# Nanobody design against a GNAT family N-acetyltransferase

The target was a GNAT family N-acetyltransferase from Bacillota, possibly one domain of a larger protein. Its site combined strands and neighbouring loops, with acidic side chains among aromatic and aliphatic ones. All structures and outcomes here were model predictions, not experimental results.

Target sequence: MTELKLKDIIEEDSYNSYEFEIYADGEKVGAANVMAENEDDDHAYVERIDINSGQQNRGYGTDALRQLSDKWYGIEIAPDNPDAQRLYARLGEESSWEDACYIDQGYGVYRI

Starting nanobody: EVQLVESGGGLVQAGGSLRLSCVASGISLAYGITAWYRQPPGNERDWVATIPGRRTIYADSVKGRFTVSRDNAKNTLYLQMNSLEPEDTATYYCWDAWYRIWGQGTLVTVSS

Folding the sequences together gives this model.
Amino acid sequence: MTELKLKDIIEEDSYNSYEFEIYADGEKVGAANVMAENEDDDHAYVERIDINSGQQNRGYGTDALRQLSDKWYGIEIAPDNPDAQRLYARLGEESSWEDACYIDQGYGVYRI
Amino acid sequence: EVQLVESGGGLVQAGGSLRLSCVASGISLAYGITAWYRQPPGNERDWVATIPGRRTIYADSVKGRFTVSRDNAKNTLYLQMNSLEPEDTATYYCWDAWYRIWGQGTLVTVSS
Repeated sequence: MTELKLKDIIEEDSYNSYEFEIYADGEKVGAANVMAENEDDDHAYVERIDINSGQQNRGYGTDALRQLSDKWYGIEIAPDNPDAQRLYARLGEESSWEDACYIDQGYGVYRI
Repeated sequence: EVQLVESGGGLVQAGGSLRLSCVASGISLAYGITAWYRQPPGNERDWVATIPGRRTIYADSVKGRFTVSRDNAKNTLYLQMNSLEPEDTATYYCWDAWYRIWGQGTLVTVSS
């Protein structure tokens, strides 16, 4: 199980950027950036989620994405590599979301 | 009510330029994932460009000729199309990933 710690809110004209650190057992294992109009919005885009090298494949990314999805009533994300696409496709299959648009790398867009 | 409205299509000579607009209401285009698609006459919709957050990804067939930009104050995406070819003839659509909605489209005809 991970703990998400909000470390910064960067205010923009039309949205806020929320910077999170991801912890497991008190140790930082990654970070994420989420864009939304505010903390109560029901539309959020995950611009970035990274798990530290050597700590991947332990379910940390999955757990963090689910917590972010719970916070904003679903999240929107676009993979930029095949491993990310496989993860997001699996999480998207657990929801009622349909397949996303085609992008040049062929990885799609997902709602989790 | 979420709505996307495309405009700026028309008839243009090969080698010419056009600028398309996609105006949104009920959703912010400043973040999240939107895309441009096109549907050539008698064919399926083809992907043109995807705008995940603050970056843009282009289909190979339009890269270097088409450019997406934003005007967040007007909640508008633009598609600047240069060096147009007859193969670019299509109805151009704006698409939003979150609400899974399309605009009505704007027709671009490129004559030789």

Numbering ran sequentially along each chain, with no antibody scheme. Every change was in the binder, and each mutant was built from and compared with the incumbent, the best design so far.

## The loops around target His43 and Glu76

I27L, Y31K, G32D and W98L likely made the binder far looser than the starting design, and no reliable pose emerged. In CDR1, binder Tyr31 had lain against target Tyr15, Met35 to Glu37 and Tyr45, hydrogen-bonding to Asp41 and the His43 backbone. In CDR3, binder Trp98 had covered target His43, Gly74 to Glu76 and Arg111. Losing both rings was a plausible cause.

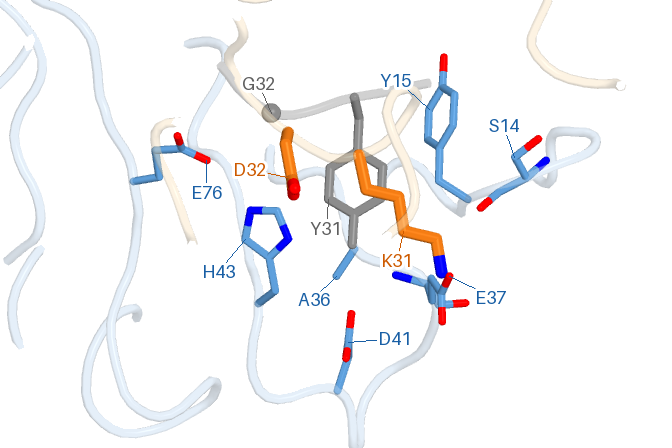
Y31K and G32D laid onto the earlier pose near target Tyr15, His43 and Glu76, with old side chains gray, new ones orange and target residues blue. In every panel, a dashed line is a polar contact in that particular model; only those that persist from model to model count as bonds in the text.

The predicted verdict on I33L with P52M was greatly reduced binding. Binder Ile33 had rested against target Tyr45, Glu76 and Val109, while Pro52 in CDR2 grazed Tyr45 and Ala78. The mutant could not be placed reliably, and the old contacts did not explain so large a loss.

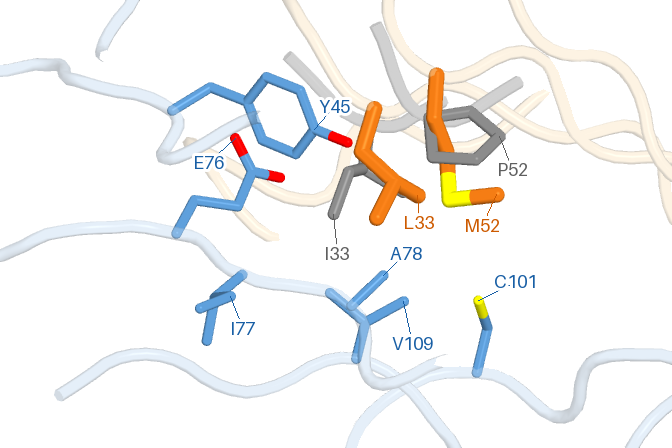
I33L and P52M laid onto the earlier pose near target Tyr45, Glu76, Ala78 and Val109.

With A30F, T50A, G53S and W98M, the binder was predicted to hold the target far less firmly, and its position became uncertain. Binder Ala30 had met target Tyr15, and Thr50 had met Ile103. Flexible methionine may have been a poor substitute for the broad ring of binder Trp98.

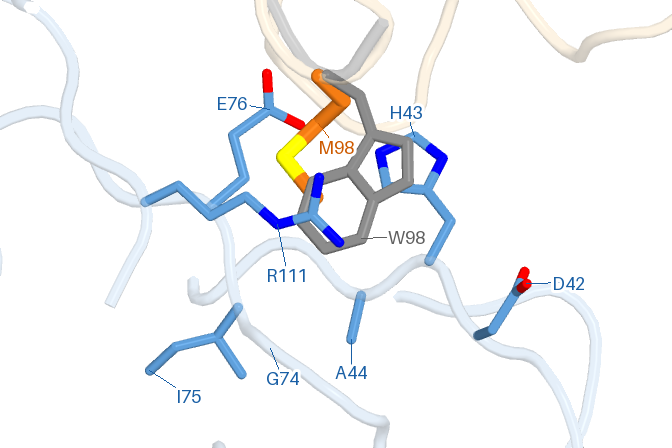
W98M laid onto the earlier pose near target His43, Glu76 and Arg111.

Next came S28R, A30E, G32D and R100K. Predicted affinity fell sharply, with no dependable pose. Binder Arg100 had hydrogen-bonded to the backbone of target Asp99. The new binder Asp32 would have sat near target Glu76, possibly repelling it.

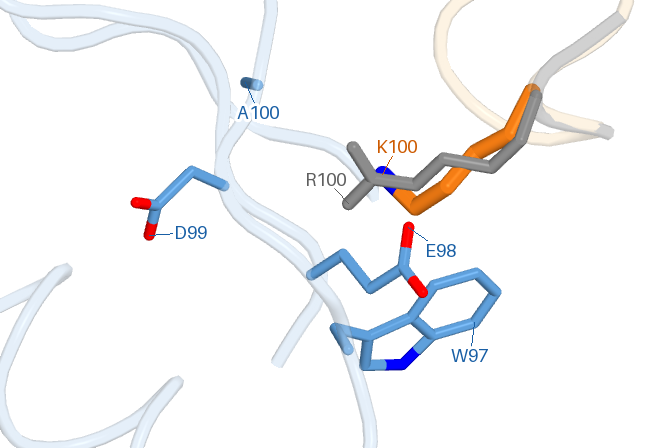
R100K laid onto the earlier pose near target Glu98, Asp99 and Ala100.

Given P52Q and W98Y, the binder's modelled hold loosened greatly, and the pose was again unreliable. Tyrosine kept binder position 98 aromatic but offered less surface than tryptophan. The loss of rigid Pro52 from the binder could also have been responsible.

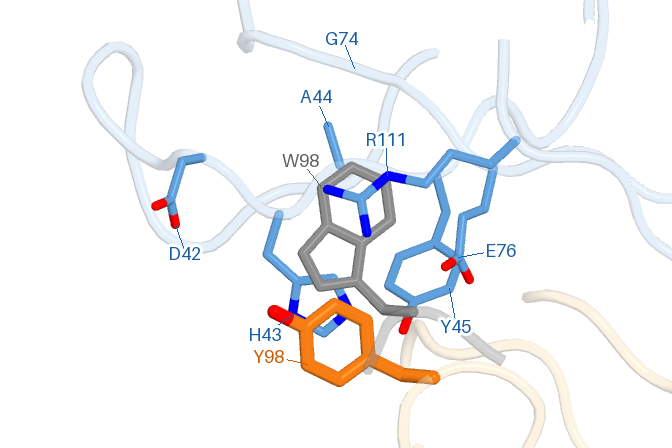
W98Y beside target His43, Gly74, Glu76 and Arg111.

## CDR1 and CDR2 around target Tyr15 and Met35

A30P, Y31G, R54N and Y58R likely made the binder much looser, leaving it without a credible pose. Glycine removed the large side chain at binder position 31, and asparagine could not reproduce the salt bridge from binder Arg54 to target Glu47. Binder Tyr58 had made no lasting contact.

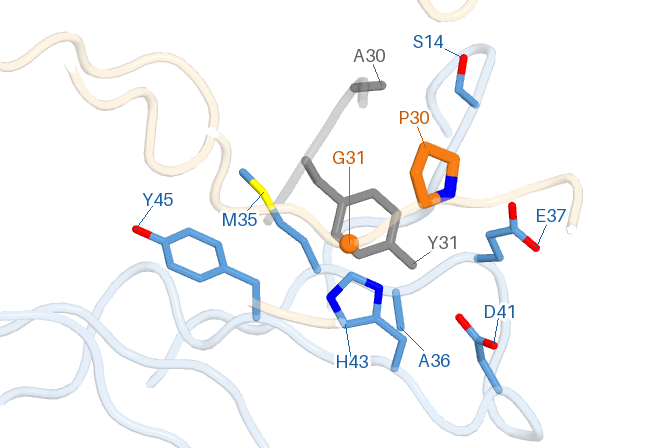
Y31G and A30P laid onto the earlier pose near target Met35, Glu37, Asp41 and His43.

The computed verdict on Y31F with T50F was improved binding, and this mutant became the incumbent. Binder Phe31 gave up the tyrosine's hydrogen bonds but stayed against target Tyr15, Met35 to Glu37 and His43. Binder Phe50 reached beyond target Ile103 to Ala78 and Val109. The added nonpolar contact may have outweighed the lost bonds, though neither change was tested alone.

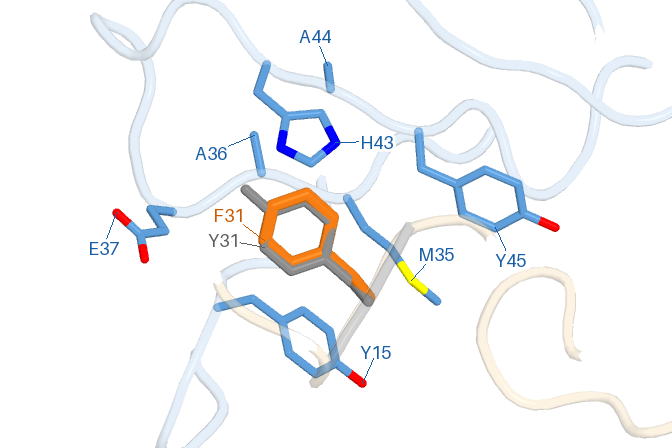
Y31F beside target Tyr15, Met35, Glu37 and His43.

With A30S, F31Y, F50T and I57Y, the modelled binder held the target less firmly than the incumbent. Binder Tyr31 regained its bonds to target Asp41 and His43, but Thr50 made no sustained contact and Ser30 only brushed Ser14 and Tyr15. Restoring those bonds apparently did not compensate for the lost packing.

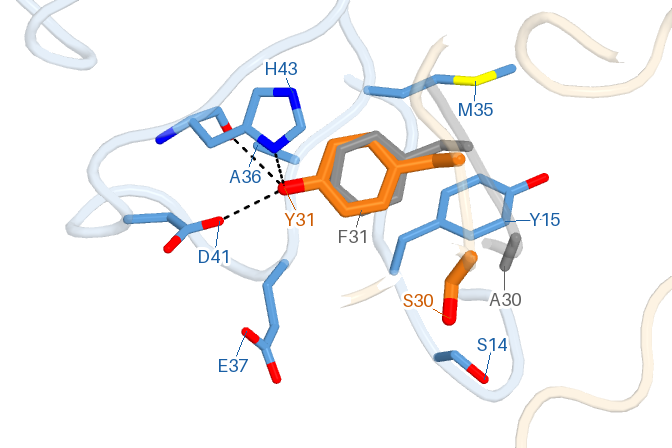
F31Y and A30S beside target Ser14, Tyr15, Asp41 and His43.

The following mutant carried I27Y, F31Y, G32E and R54M. Its predicted affinity was much lower. Binder Glu32 hydrogen-bonded to target His43 but brought negative charge close to Glu76. Binder Met54 still touched target Met35 without the Glu47 salt bridge, and Tyr27 lost contact with His43. Poorer charge matching may have contributed.

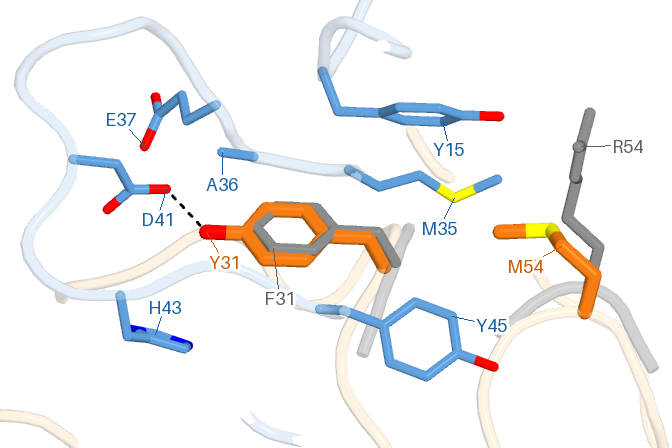
F31Y and R54M beside target Tyr15, Met35, Asp41 and His43.

## CDR3 at target Val109 to Arg111, and the neighbouring loops

Once A30M, I33S, I57Y and A97W were present, the predicted hold tightened, and all four were carried into a new incumbent. Binder Ala97 had scarcely reached the target, whereas Trp97 spread over Glu76, Val109, Tyr110 and Arg111. Binder Ser33 traded some packing for hydrogen bonds to target Glu76 from both hydroxyl and backbone. Binder Met30 stayed against target Tyr15, and Tyr57 only skimmed Gln105.

Elsewhere, binder Ser28 gained bonds to target Ser14 and Glu37, while binder Arg54 lost its salt bridge, which was evidently dispensable here. The larger ring and new bonds plausibly helped, but no change was isolated.

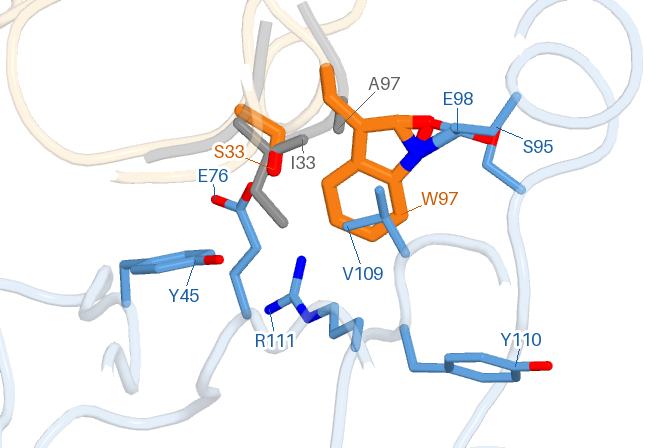
I33S and A97W beside target Glu76, Val109, Tyr110 and Arg111.

R55Y and W97K likely made the binder far looser than the incumbent, with no trustworthy pose. Binder Arg55 had hydrogen-bonded to the backbone of target Ala78. Lysine at binder position 97 lacked the flat ring and might have been repelled by target Arg111.

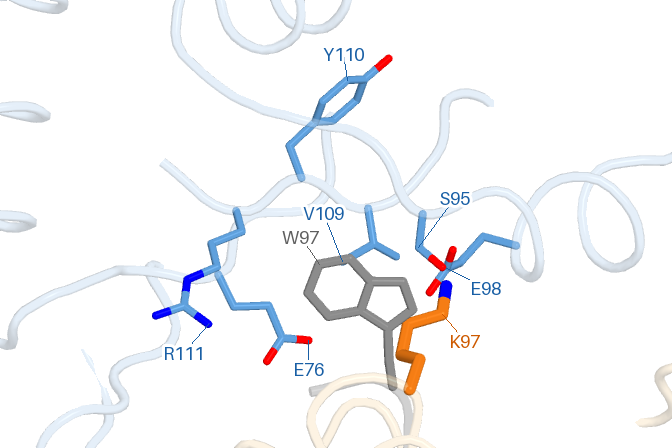
W97K laid onto the earlier pose near target Glu76, Val109, Tyr110 and Arg111.

For S28G with Y57F, the predicted verdict was reduced binding. Binder Gly28 lost the bonds to target Ser14 and Glu37, retaining only a faint touch on Glu37. Binder Phe57 found target Tyr107, apparently too little to compensate.

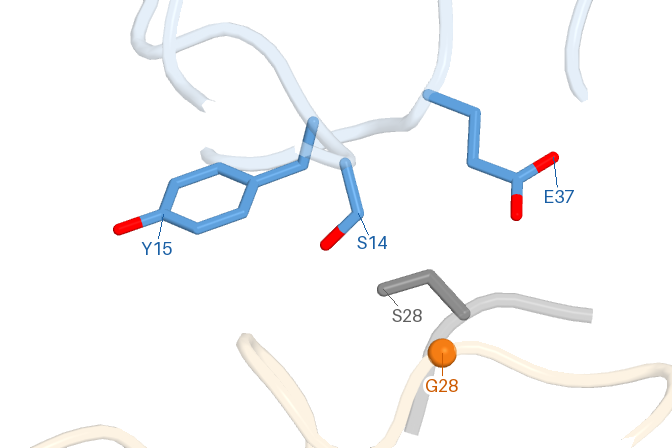
S28G beside target Ser14, Tyr15 and Glu37.

With I27H, R54Y, R55Y and W97Q, the binder was expected to hold the target less firmly. Binder Tyr54 hydrogen-bonded to target Glu47, but Tyr55 lost the Ala78 bond. Binder Gln97 met only target Ser95, abandoning the tryptophan's patch. Those losses probably mattered more than His27, which remained marginal in the binder's interface.

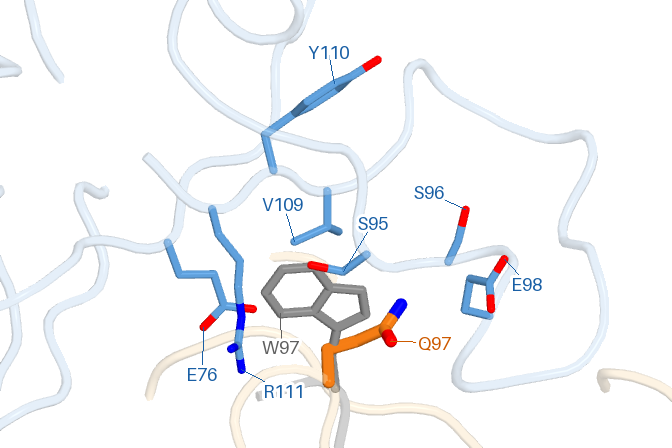
W97Q beside target Glu76, Ser95, Val109 and Arg111.

## The target face from Ser14 to Glu76

Another mutant combined S28H, M30I, Y57Q and R100T. Computed affinity dropped steeply, and no pose was convincing. Histidine may have been too bulky to reproduce the bonds from binder Ser28 to target Ser14 and Glu37. Binder Tyr57 and Arg100 had offered little or no contact.

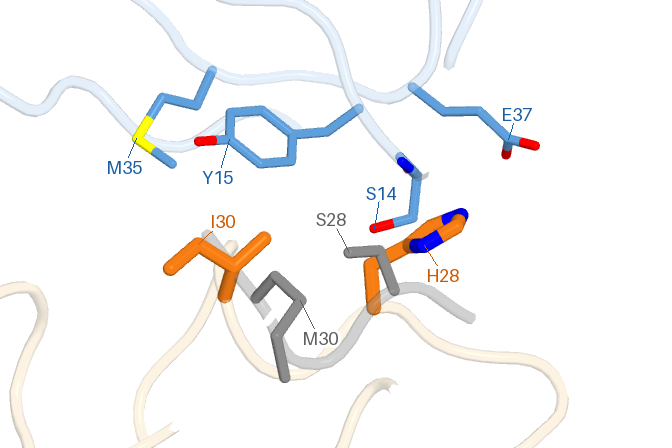
S28H and M30I beside target Ser14, Tyr15 and Glu37.

With M30S, F31Y, W97S and W98Y in place, the modelled hold loosened greatly, and placement was uncertain. Both CDR3 tryptophans were gone, which probably stripped much of the packing around target Glu76 and Arg111.

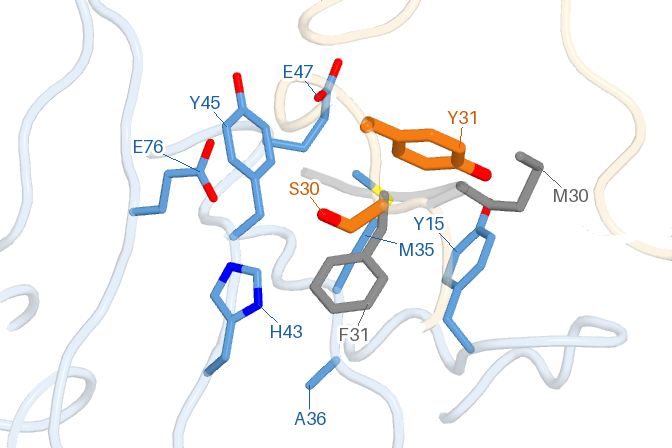
F31Y and M30S laid onto the earlier pose near target Tyr15, Met35 and His43.

S33R and G53K likely made the binder much looser, and it had no reliable pose. Positive charges might have seemed suited to target Glu76 and Glu47. However, both replaced small binder residues close to the target, so crowding was possible, and Ser33's hydroxyl bond was sacrificed.

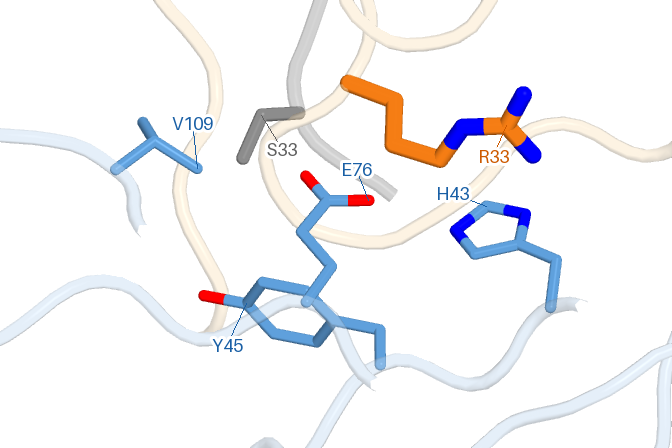
S33R laid onto the earlier pose near target His43, Tyr45, Glu76 and Val109.

## The whole interface

The best design carried A30M, Y31F, I33S, T50F, I57Y and A97W. It was predicted to bind far better than the start, with moderate confidence in the modelled interface.

Final nanobody: EVQLVESGGGLVQAGGSLRLSCVASGISLMFGSTAWYRQPPGNERDWVAFIPGRRTYYADSVKGRFTVSRDNAKNTLYLQMNSLEPEDTATYYCWDWWYRIWGQGTLVTVSS

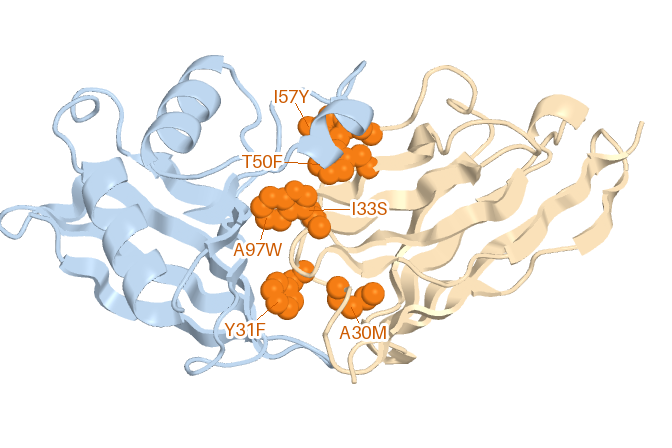
The final complex, with the target pale blue, the binder pale orange and side chains differing from the start as orange spheres.

The predictions favored large aromatic side chains on the binder: Phe31 across target Tyr15, Met35 and His43, Phe50 against Cys101 and Val109, and Trp97 and Trp98 around Glu76 and Arg111. They also favored small hydrogen-bonding serines at binder positions 28 and 33, facing target Ser14 and Glu76 respectively. Binder Met30 covered target Tyr15, while in CDR2 Pro52, Arg54 and Arg55 bonded to target Tyr45, Glu47 and Ala78, in that order.

The predictions argued against replacing either CDR3 tryptophan, putting an acid at binder position 32, or adding long basic side chains at 33 and 53. Because changes always came in groups, these preferences were inferences from combinations.